# Nanobody variants against bacterial phosphatidylserine decarboxylase

Target, bacterial phosphatidylserine decarboxylase (possibly a single domain): MHDDLNKQFREAYQKASNTKQKLPQDIMLKLYAYYKQAVQGDHFPFTPDFNIRNAFKFNAWAQLKGIPSDEAKQEYINLVNSIIK

Starting nanobody, numbered sequentially along the chain: QLQLQESGPGLVKPSETLSLTCTVSGGSVDSFFYSWGWIRQPPGKGLEWIGHIYFDESTDYNPSLENRVTISVDTSKNQFSLKLSSVTAADTAVYYCARRRFFEDDPLNVDVRGQGTLVTVSS

Structure prediction before any mutation:
């Protein structure tokens, strides 16, 4: 289960990294937030905020506080596979 | 394999504009999953982030440089560029172009970096 999940997560990351599809900003924020939650856990205010784009990213990540890594991985996978061909 | 190569003059006079181009091969500058940017290392000092540009051409600049920095992209040539105006001797450094992943929040933690080009600001 966990090995399959991690493989699917890596595959979804590669699929998203290689796409030339232009994604709506709300989708991009969800991809960022689920990825950060999956890999780093809850948001910490340690990253400098140089502009408003960072503020939106960090707010989206902070909304996922408490979501376990495996759940965040699955949500990332689901989103990538539903929106990216 | 993705490669980044800096080009431009190695000598710039004070008060003039430093202009560099990065040519990208083995990948595309308009990929949404990356940003493209510039970092520099003055002699004997650590790396300093200058700025980066996203696929939608929005930019993030180091606040200490933002008044003098312009980063732009030319997707038809698969290139991006740096212009740093009103240079002084303090701008002498090795300049690197770089690719950063969208999830990476540390502006110096790049996944691909060019070889670097020394730019000297001197009369």
């Amino acid at each position: 289960m966990h090995d399959d999940l991690n493989k699917q997560f890596r595959e979804a990351y590669q699929k998203a990294s290689n796409t030339k599809q232009k994604l709506p900003q709300d989708i991009m924020l969800k991809l960022y937030a689920y990825y950060k939650q999956a890999v780093q856990g809850d948001h910490f205010p340690f990253t400098p905020d140089f502009n408003i784009r960072n503020a939106f990213k960090f707010n989206a990540w902070a909304q996922l506080k408490g979501i376990p890594s495996d759940e965040a991985k699955q949500e990332y996978i689901n989103l990538v596979n539903s929106i990216i061909k | 394999q993705l490669q980044l190569q800096e080009s431009g003059p190695g000598l710039v006079k004070p008060s003039e504009t430093l202009s560099l181009t990065c040519t990208v091969s083995g990948g595309s500058v308009d990929s949404f999953f990356y940003s493209w940017g510039w970092i520099r290392q003055p002699p004997g000092k650590g790396l300093e982030w200058i700025g980066h540009i996203y696929f939608d051409e929005s930019t993030d600049y180091n606040p200490s440089l933002e008044n003098r920095v312009t980063i732009s992209v030319d997707t038809s040539k698969n290139q991006f560029s740096l212009k740093l105006s009103s240079v002084t001797a303090a701008d002498t450094a090795v300049y690197y172009c770089a690719r950063r992943r969208f999830f990476e929040d540390d502006p110096l933690n790049v996944d691909v970096r060019g070889q670097g080009t020394l730019v000297t600001v001197s009369s």

All structures and binding outcomes here are computed predictions, not measurements.

## CDR1 and the CDR3 contacts around target Tyr32

Variant 1 puts arginine in place of Asp30 and valine in place of Tyr34, both in the binder's CDR1, and is inferior to the starting design by the score. Asp30 has no consistent partner and Tyr34 only grazes target Ser17. The variant cannot be placed reliably on the target, and such sparse contacts do not explain the loss. The start remains the incumbent, the best design so far.

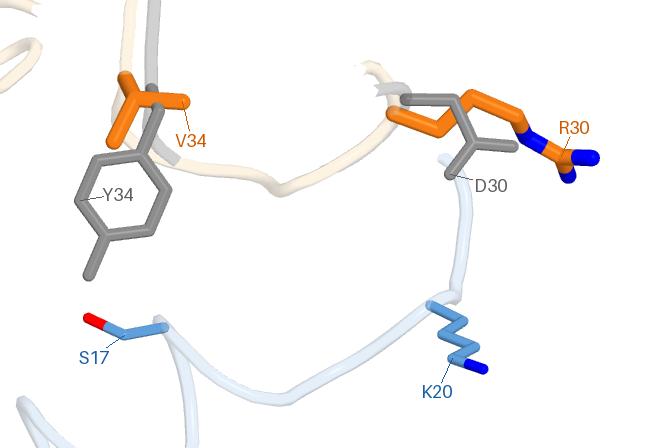
Arginine in place of Asp30 and valine in place of Tyr34 near target Ser17 and Lys20, with old side chains gray, new ones orange and target residues blue. Only one of the repeated predictions is pictured each time, with dashes for its possible hydrogen bonds; the description keeps to bonds found in a majority of the models.

Variant 2, with tryptophan in place of Tyr34 and glycine in place of CDR3's Asp105, is computed to be unfavorable. Asp105 forms salt bridges with target Lys36 and Lys57, hydrogen-bonds to target Tyr32, and lies against that ring and target Phe58. Glycine has no side chain to do this work, a plausible cost, but the new pose is uncertain and the two mutations cannot be separated.

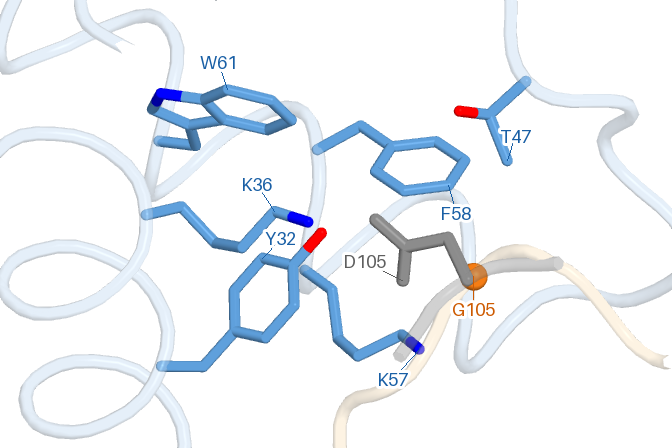
Glycine in place of Asp105, overlaid on the earlier design's pose, with target Tyr32, Lys36, Lys57 and Phe58.

Valine in place of Phe103 and tyrosine in place of Asp105 make variant 3 inferior by the score. In the incumbent, Phe103 rests against target Tyr13 and Tyr35 while its backbone hydrogen-bonds to target Lys36. No dependable pose emerges for the variant. Removing either that ring or the charge at 105 could account for the decline.

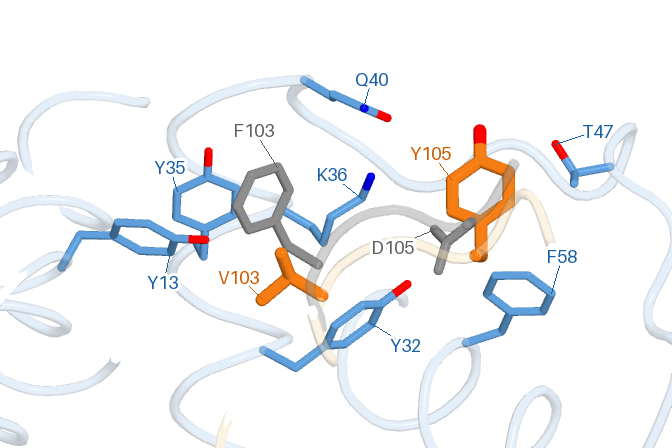
Valine in place of Phe103 and tyrosine in place of Asp105, with target Tyr13, Tyr32, Tyr35 and Lys36.

Variant 4 has methionine in place of Phe102 in CDR3 and is computed to be unfavorable. Phe102 leans on target Tyr32, whereas methionine's position is unresolved. Both side chains are hydrophobic, so the result suggests that a flat, rigid ring suits this surface better than a flexible chain.

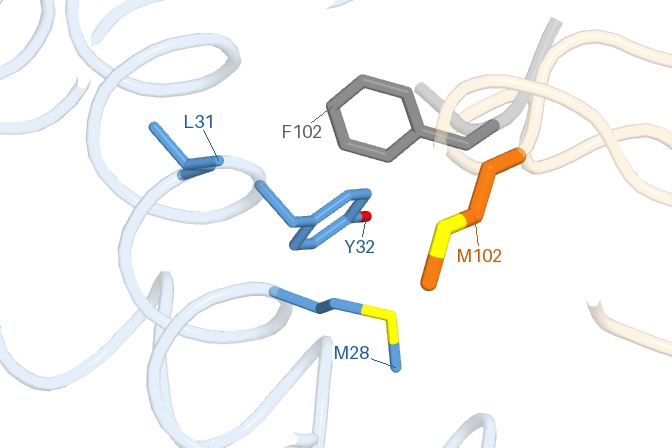
Methionine in place of Phe102, beside target Met28, Leu31 and Tyr32.

With leucine in place of Phe32 in CDR1, variant 5 scores about level with the incumbent and is not kept. Phe32 contacts target Leu23 and Met28. Leucine's contacts cannot be assigned with confidence, but the tie hints that this binder position does not need an aromatic ring.

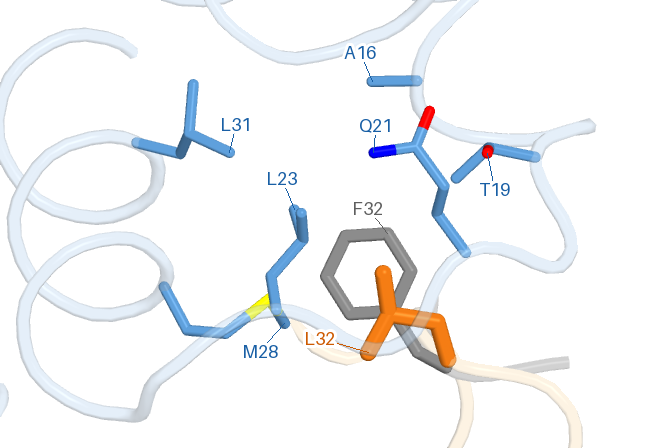
Leucine in place of Phe32, near target Gln21, Leu23 and Met28.

Variant 6 carries tyrosine in place of Phe103 and is superior by the score, becoming the incumbent. The residue keeps its packing against target Tyr13 and Tyr35 and its backbone bond to target Lys36. It now also touches target Tyr32 and Tyr76 and hydrogen-bonds to the latter. Tyrosine preserves the ring while adding a polar tip, which in this setting plausibly seats it more fully among the target's tyrosines.

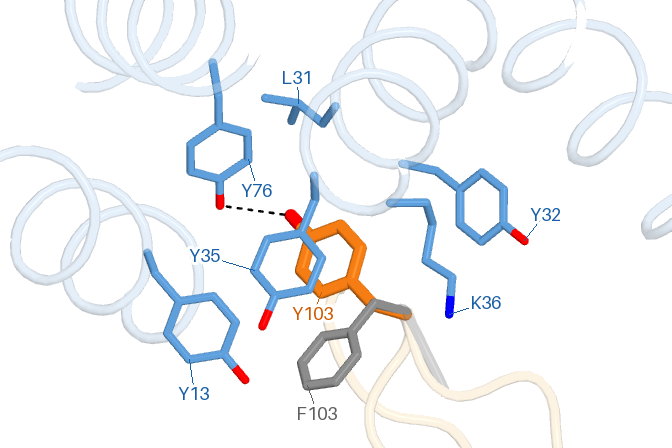
Tyrosine in place of Phe103, among target Tyr13, Tyr32, Tyr35, Lys36 and Tyr76.

Valine in place of Asp105, in variant 7, is computed to be strongly unfavorable. This single mutation removes the carboxylate that pairs with target Lys36 and Lys57 and hydrogen-bonds to target Tyr32. There is no trustworthy new pose, but a nonpolar side chain can make none of those bonds, which probably explains the size of the loss.

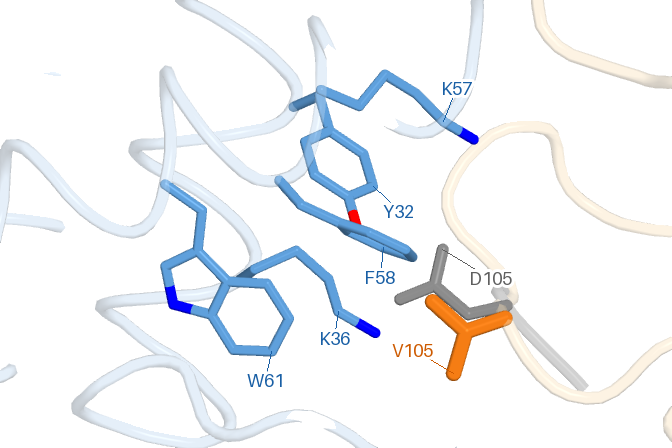
Valine in place of Asp105, overlaid on the earlier design's pose, with target Tyr32, Lys36, Lys57 and Phe58.

## The CDR1 edge and the target's tyrosine cluster

Variant 8 places methionine in place of Ser28 in CDR1 and leaves the score essentially unchanged, so serine stays. Either residue merely brushes target Lys20. The longer hydrophobic chain apparently finds nothing to bury itself against at this edge.

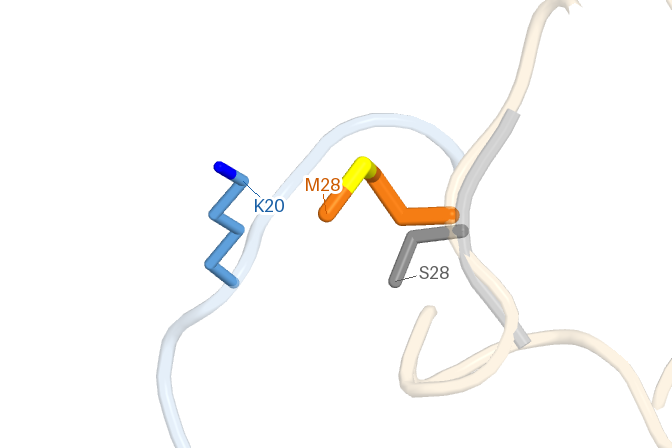
Methionine in place of binder Ser28, near target Lys20.

By the score, variant 9, with tryptophan in place of Phe102, is inferior. The incumbent's Phe102 sits against target Met28 and Tyr32, and the variant has no well-defined pose. Together with the methionine result, this suggests a site sensitive to shape, where neither hydrophobicity nor aromaticity alone is enough.

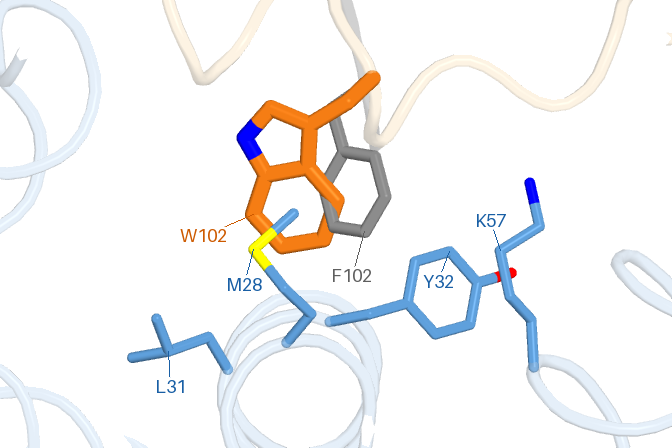
Tryptophan in place of Phe102, with target Met28, Leu31, Tyr32 and Lys57.

Variant 10 puts tryptophan in place of Tyr103 and is far inferior by the score. Tyr103 nestles among target Tyr13, Tyr32, Tyr35 and Tyr76, hydrogen-bonding to the last. The larger double ring may fit this cluster poorly, although the modelled complex is too uncertain to show how.

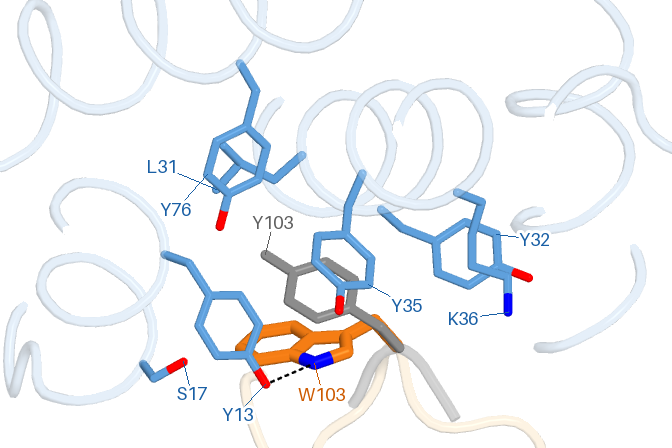
Tryptophan in place of Tyr103, with target Tyr13, Tyr32, Tyr35 and Tyr76.

## The target loop around Lys22

Glutamine in place of Phe32 is computed to be strongly favorable, and variant 11 takes over as incumbent. Phe32 lies along target Gln21, Lys22, Leu23 and Met28. Glutamine still packs against Lys22 and Met28 and adds a hydrogen bond to the backbone of Leu23. Binder Asp30 gains a salt bridge and a backbone hydrogen bond with target Lys22, while binder Phe55 loses contact with target Met28. The amide probably satisfies a loop backbone group that neither phenylalanine nor leucine can, helping CDR1 settle against the loop.

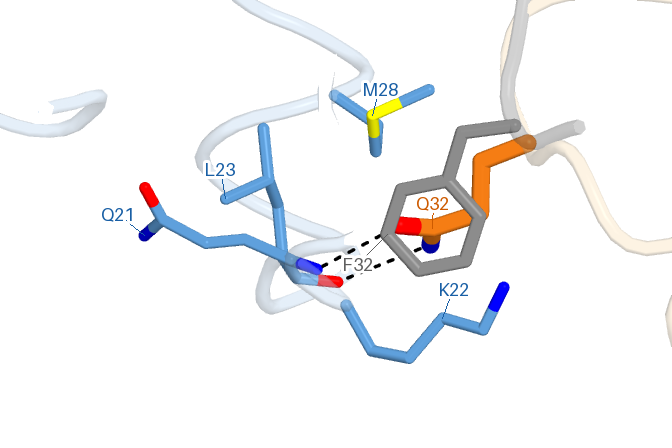
Glutamine in place of Phe32, alongside target Gln21, Lys22, Leu23 and Met28.

Variant 12, with tyrosine in place of Phe55 in CDR2, is computed to be roughly neutral and is set aside. Phe55 rests on target Lys22, whereas tyrosine only skims target Gln25. That packing on the lysine therefore seems to contribute little.

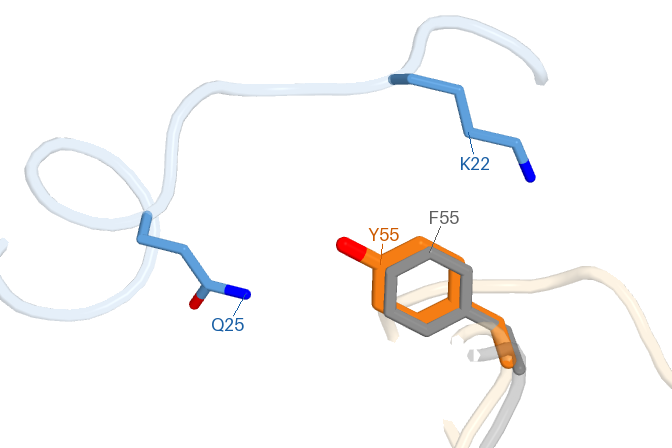
Tyrosine in place of Phe55, near target Lys22 and Gln25.

## The target helices bearing Ser17, Tyr35 and Lys57

Variant 13 combines tyrosine in place of Ser35 in CDR1 with serine in place of Arg101 in CDR3. It is superior by the score, and both mutations carry forward. Ser35 has no stable contact, but the binder's new Tyr35 reaches target Lys57 with a hydrogen bond. Arg101 grazes target Tyr13 and Tyr35, and serine grazes only Tyr13.

Elsewhere, binder Phe102 gains packing and a backbone hydrogen bond with target Lys57, and binder Tyr103 reaches target Leu31. Binder Asp105 loses its salt bridge to Lys57, and binder Tyr54 leaves target Arg53. The benefit may come from the new arrangement around Lys57, from removing a positive charge near the target's lysines, or from both.

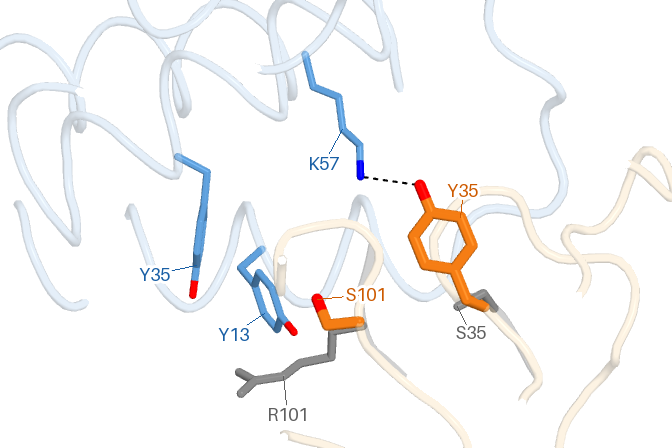
Tyrosine in place of Ser35 and serine in place of Arg101, with target Tyr13, Tyr35 and Lys57.

Alanine in place of Phe33 in CDR1 leaves variant 14 about even by the score, and the incumbent stands. Phe33 spreads over target Ala16, Ser17, Thr19, Leu23, Met28 and Leu31, while alanine reaches only Ser17. The contacts do not explain why giving up so much packing costs so little.

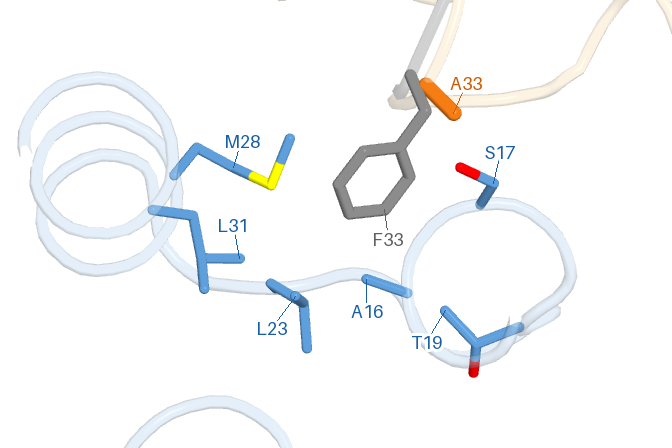
Alanine in place of Phe33, with target Ala16, Ser17, Thr19, Leu23, Met28 and Leu31.

Variant 15 has tryptophan in place of Ser101 and is computed to make little difference, so it is not adopted. Where serine hardly meets the target, tryptophan packs against target Tyr13 and Tyr35 and hydrogen-bonds to target Ser17. Binder Asp105 regains its salt bridge to target Lys57, but binder Tyr103 loses contact with target Tyr13. The two binder rings may compete for one surface, offsetting the gains.

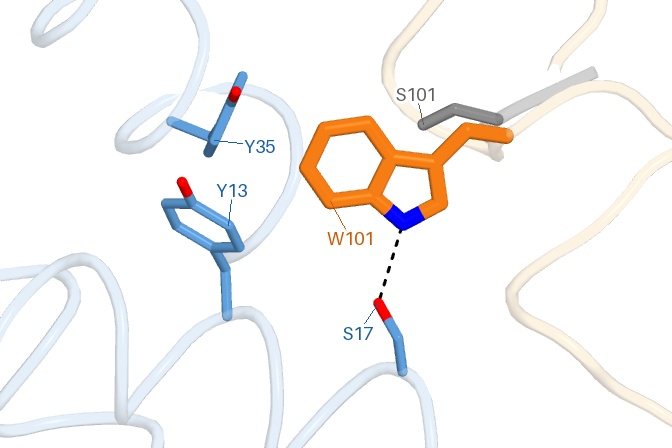
Tryptophan in place of Ser101, beside target Tyr13, Ser17 and Tyr35.

In variant 16, tryptophan in place of Tyr103, now on the current incumbent, is computed to be unfavorable. It retains tyrosine's packing partners and the backbone bond to target Lys36, but hydrogen-bonds to target Ser17 instead of Tyr76. Binder Phe33 also comes away from target Leu23 and Leu31. Since alanine at 33 sheds those contacts harmlessly, the larger ring's own fit is the likelier problem.

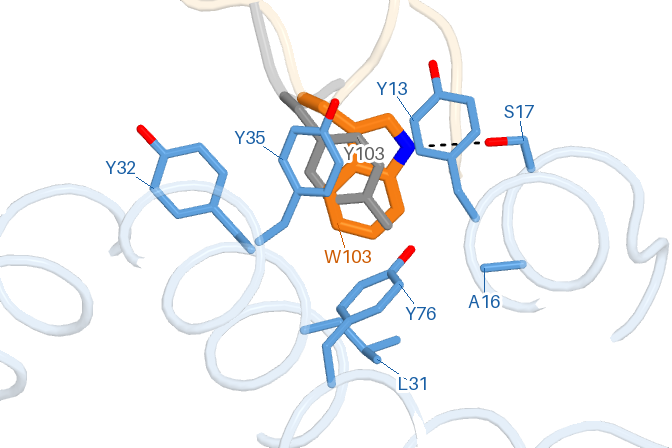
Tryptophan in place of Tyr103, with target Tyr13, Ser17, Leu31, Tyr35 and Tyr76.

Arginine in place of binder Tyr35 and leucine in place of Tyr103 make variant 17 far inferior by the score. Arginine loses the hydrogen bond to target Lys57 and finds no lasting partner. Leucine touches target Tyr13, Tyr32 and Tyr35 but gives up Leu31, Tyr76 and the backbone bond to Lys36. Binder Phe102 releases Lys57 and binder Phe33 leaves target Ser17, although binder Asp105 bridges to Lys57 again. Charge repulsion near that lysine and an underfilled tyrosine cluster could both contribute.

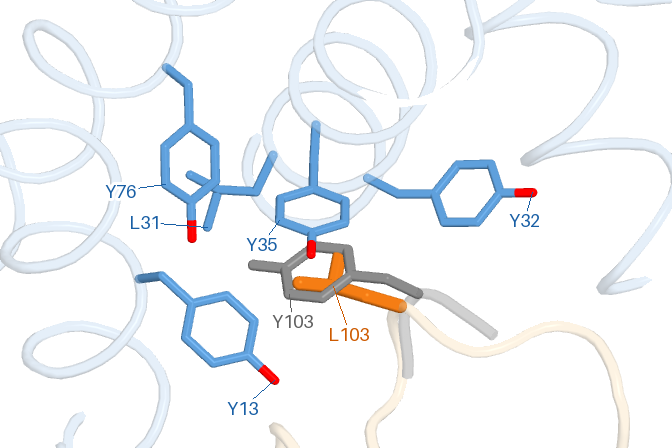
Leucine in place of Tyr103, among target Tyr13, Leu31, Tyr32, Tyr35 and Tyr76.

Variant 18 pairs tyrosine in place of Phe55 with phenylalanine in place of Tyr103 and is comparable by the score, leaving the incumbent unchanged. Either ring at 55 rests on target Lys22. Phe103 keeps tyrosine's packing and backbone bond but lacks the hydrogen bond to target Tyr76, while binder Ser101 gains one to target Tyr13. In this background the ring seems to matter more than the hydroxyl, though the second mutation could mask a loss.

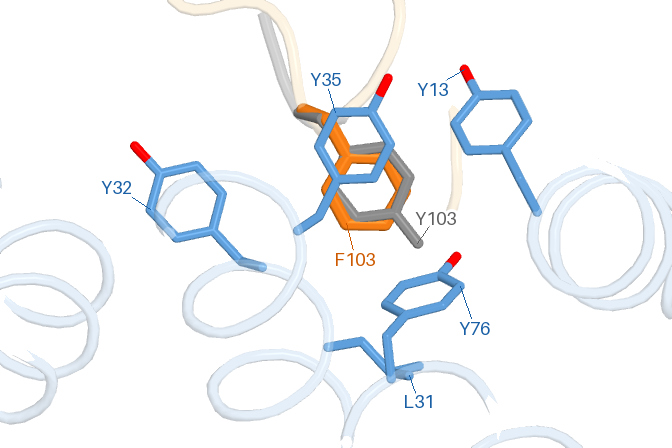
Phenylalanine in place of Tyr103, among target Tyr13, Leu31, Tyr32, Tyr35 and Tyr76.

## CDR2 and the region around target Arg53

Glutamine in place of Asp60 in CDR2 is computed to be about neutral, and variant 19 is not retained. Asp60 packs against and hydrogen-bonds to target Asn51 and forms a salt bridge with target Arg53. Glutamine instead bonds to the Arg53 backbone and lies against target Ile52, which binder Trp49 and Pro107 now also touch. These new contacts plausibly compensate for the lost charge pair.

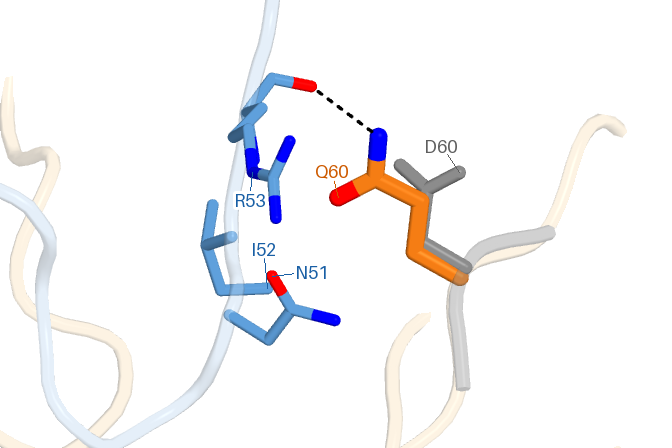
Glutamine in place of Asp60, with target Asn51, Ile52 and Arg53.

## The interface as a whole

The best design overall is variant 13, far superior to the start by the score and with a confidently predicted interface. It carries glutamine in place of Phe32, tyrosine in place of Ser35, serine in place of Arg101 and tyrosine in place of Phe103.

Final sequence: QLQLQESGPGLVKPSETLSLTCTVSGGSVDSQFYYWGWIRQPPGKGLEWIGHIYFDESTDYNPSLENRVTISVDTSKNQFSLKLSSVTAADTAVYYCARRSFYEDDPLNVDVRGQGTLVTVSS

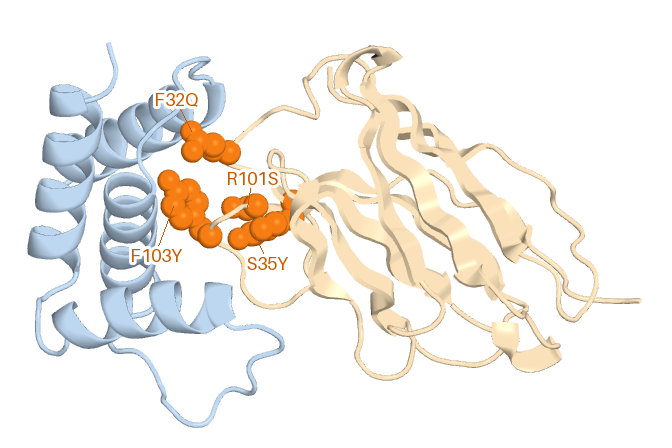
The whole final complex, with the target pale blue, the binder pale orange and side chains that differ from the start as orange spheres.

The predictions favor a CDR3 built on two single aromatic rings and an acid. Binder Phe102 lies against target Met28, Tyr32 and Lys57. Position 103 occupies the target's tyrosine cluster, where tyrosine is favored initially and phenylalanine appears tolerable later. Binder Asp105 pairs with target Lys36 and hydrogen-bonds to target Tyr32, and every variant lacking it is inferior.

In CDR1, the predictions favor glutamine at 32 to meet the backbone of target Leu23, with binder Asp30 beside target Lys22. Tyrosine at binder position 35, reaching target Lys57, is favored together with serine at 101, though their separate shares are unknown.

Binder positions 28, 33, 55 and 60 tolerate the substitutions tried, as does 101 between serine and tryptophan, so extra contacts do not guarantee better predicted binding. The predictions argue against removing the acid at 105, putting tryptophan at 102 or 103, or exchanging either ring for a nonaromatic side chain, although at 103 that last warning rests only on paired mutations.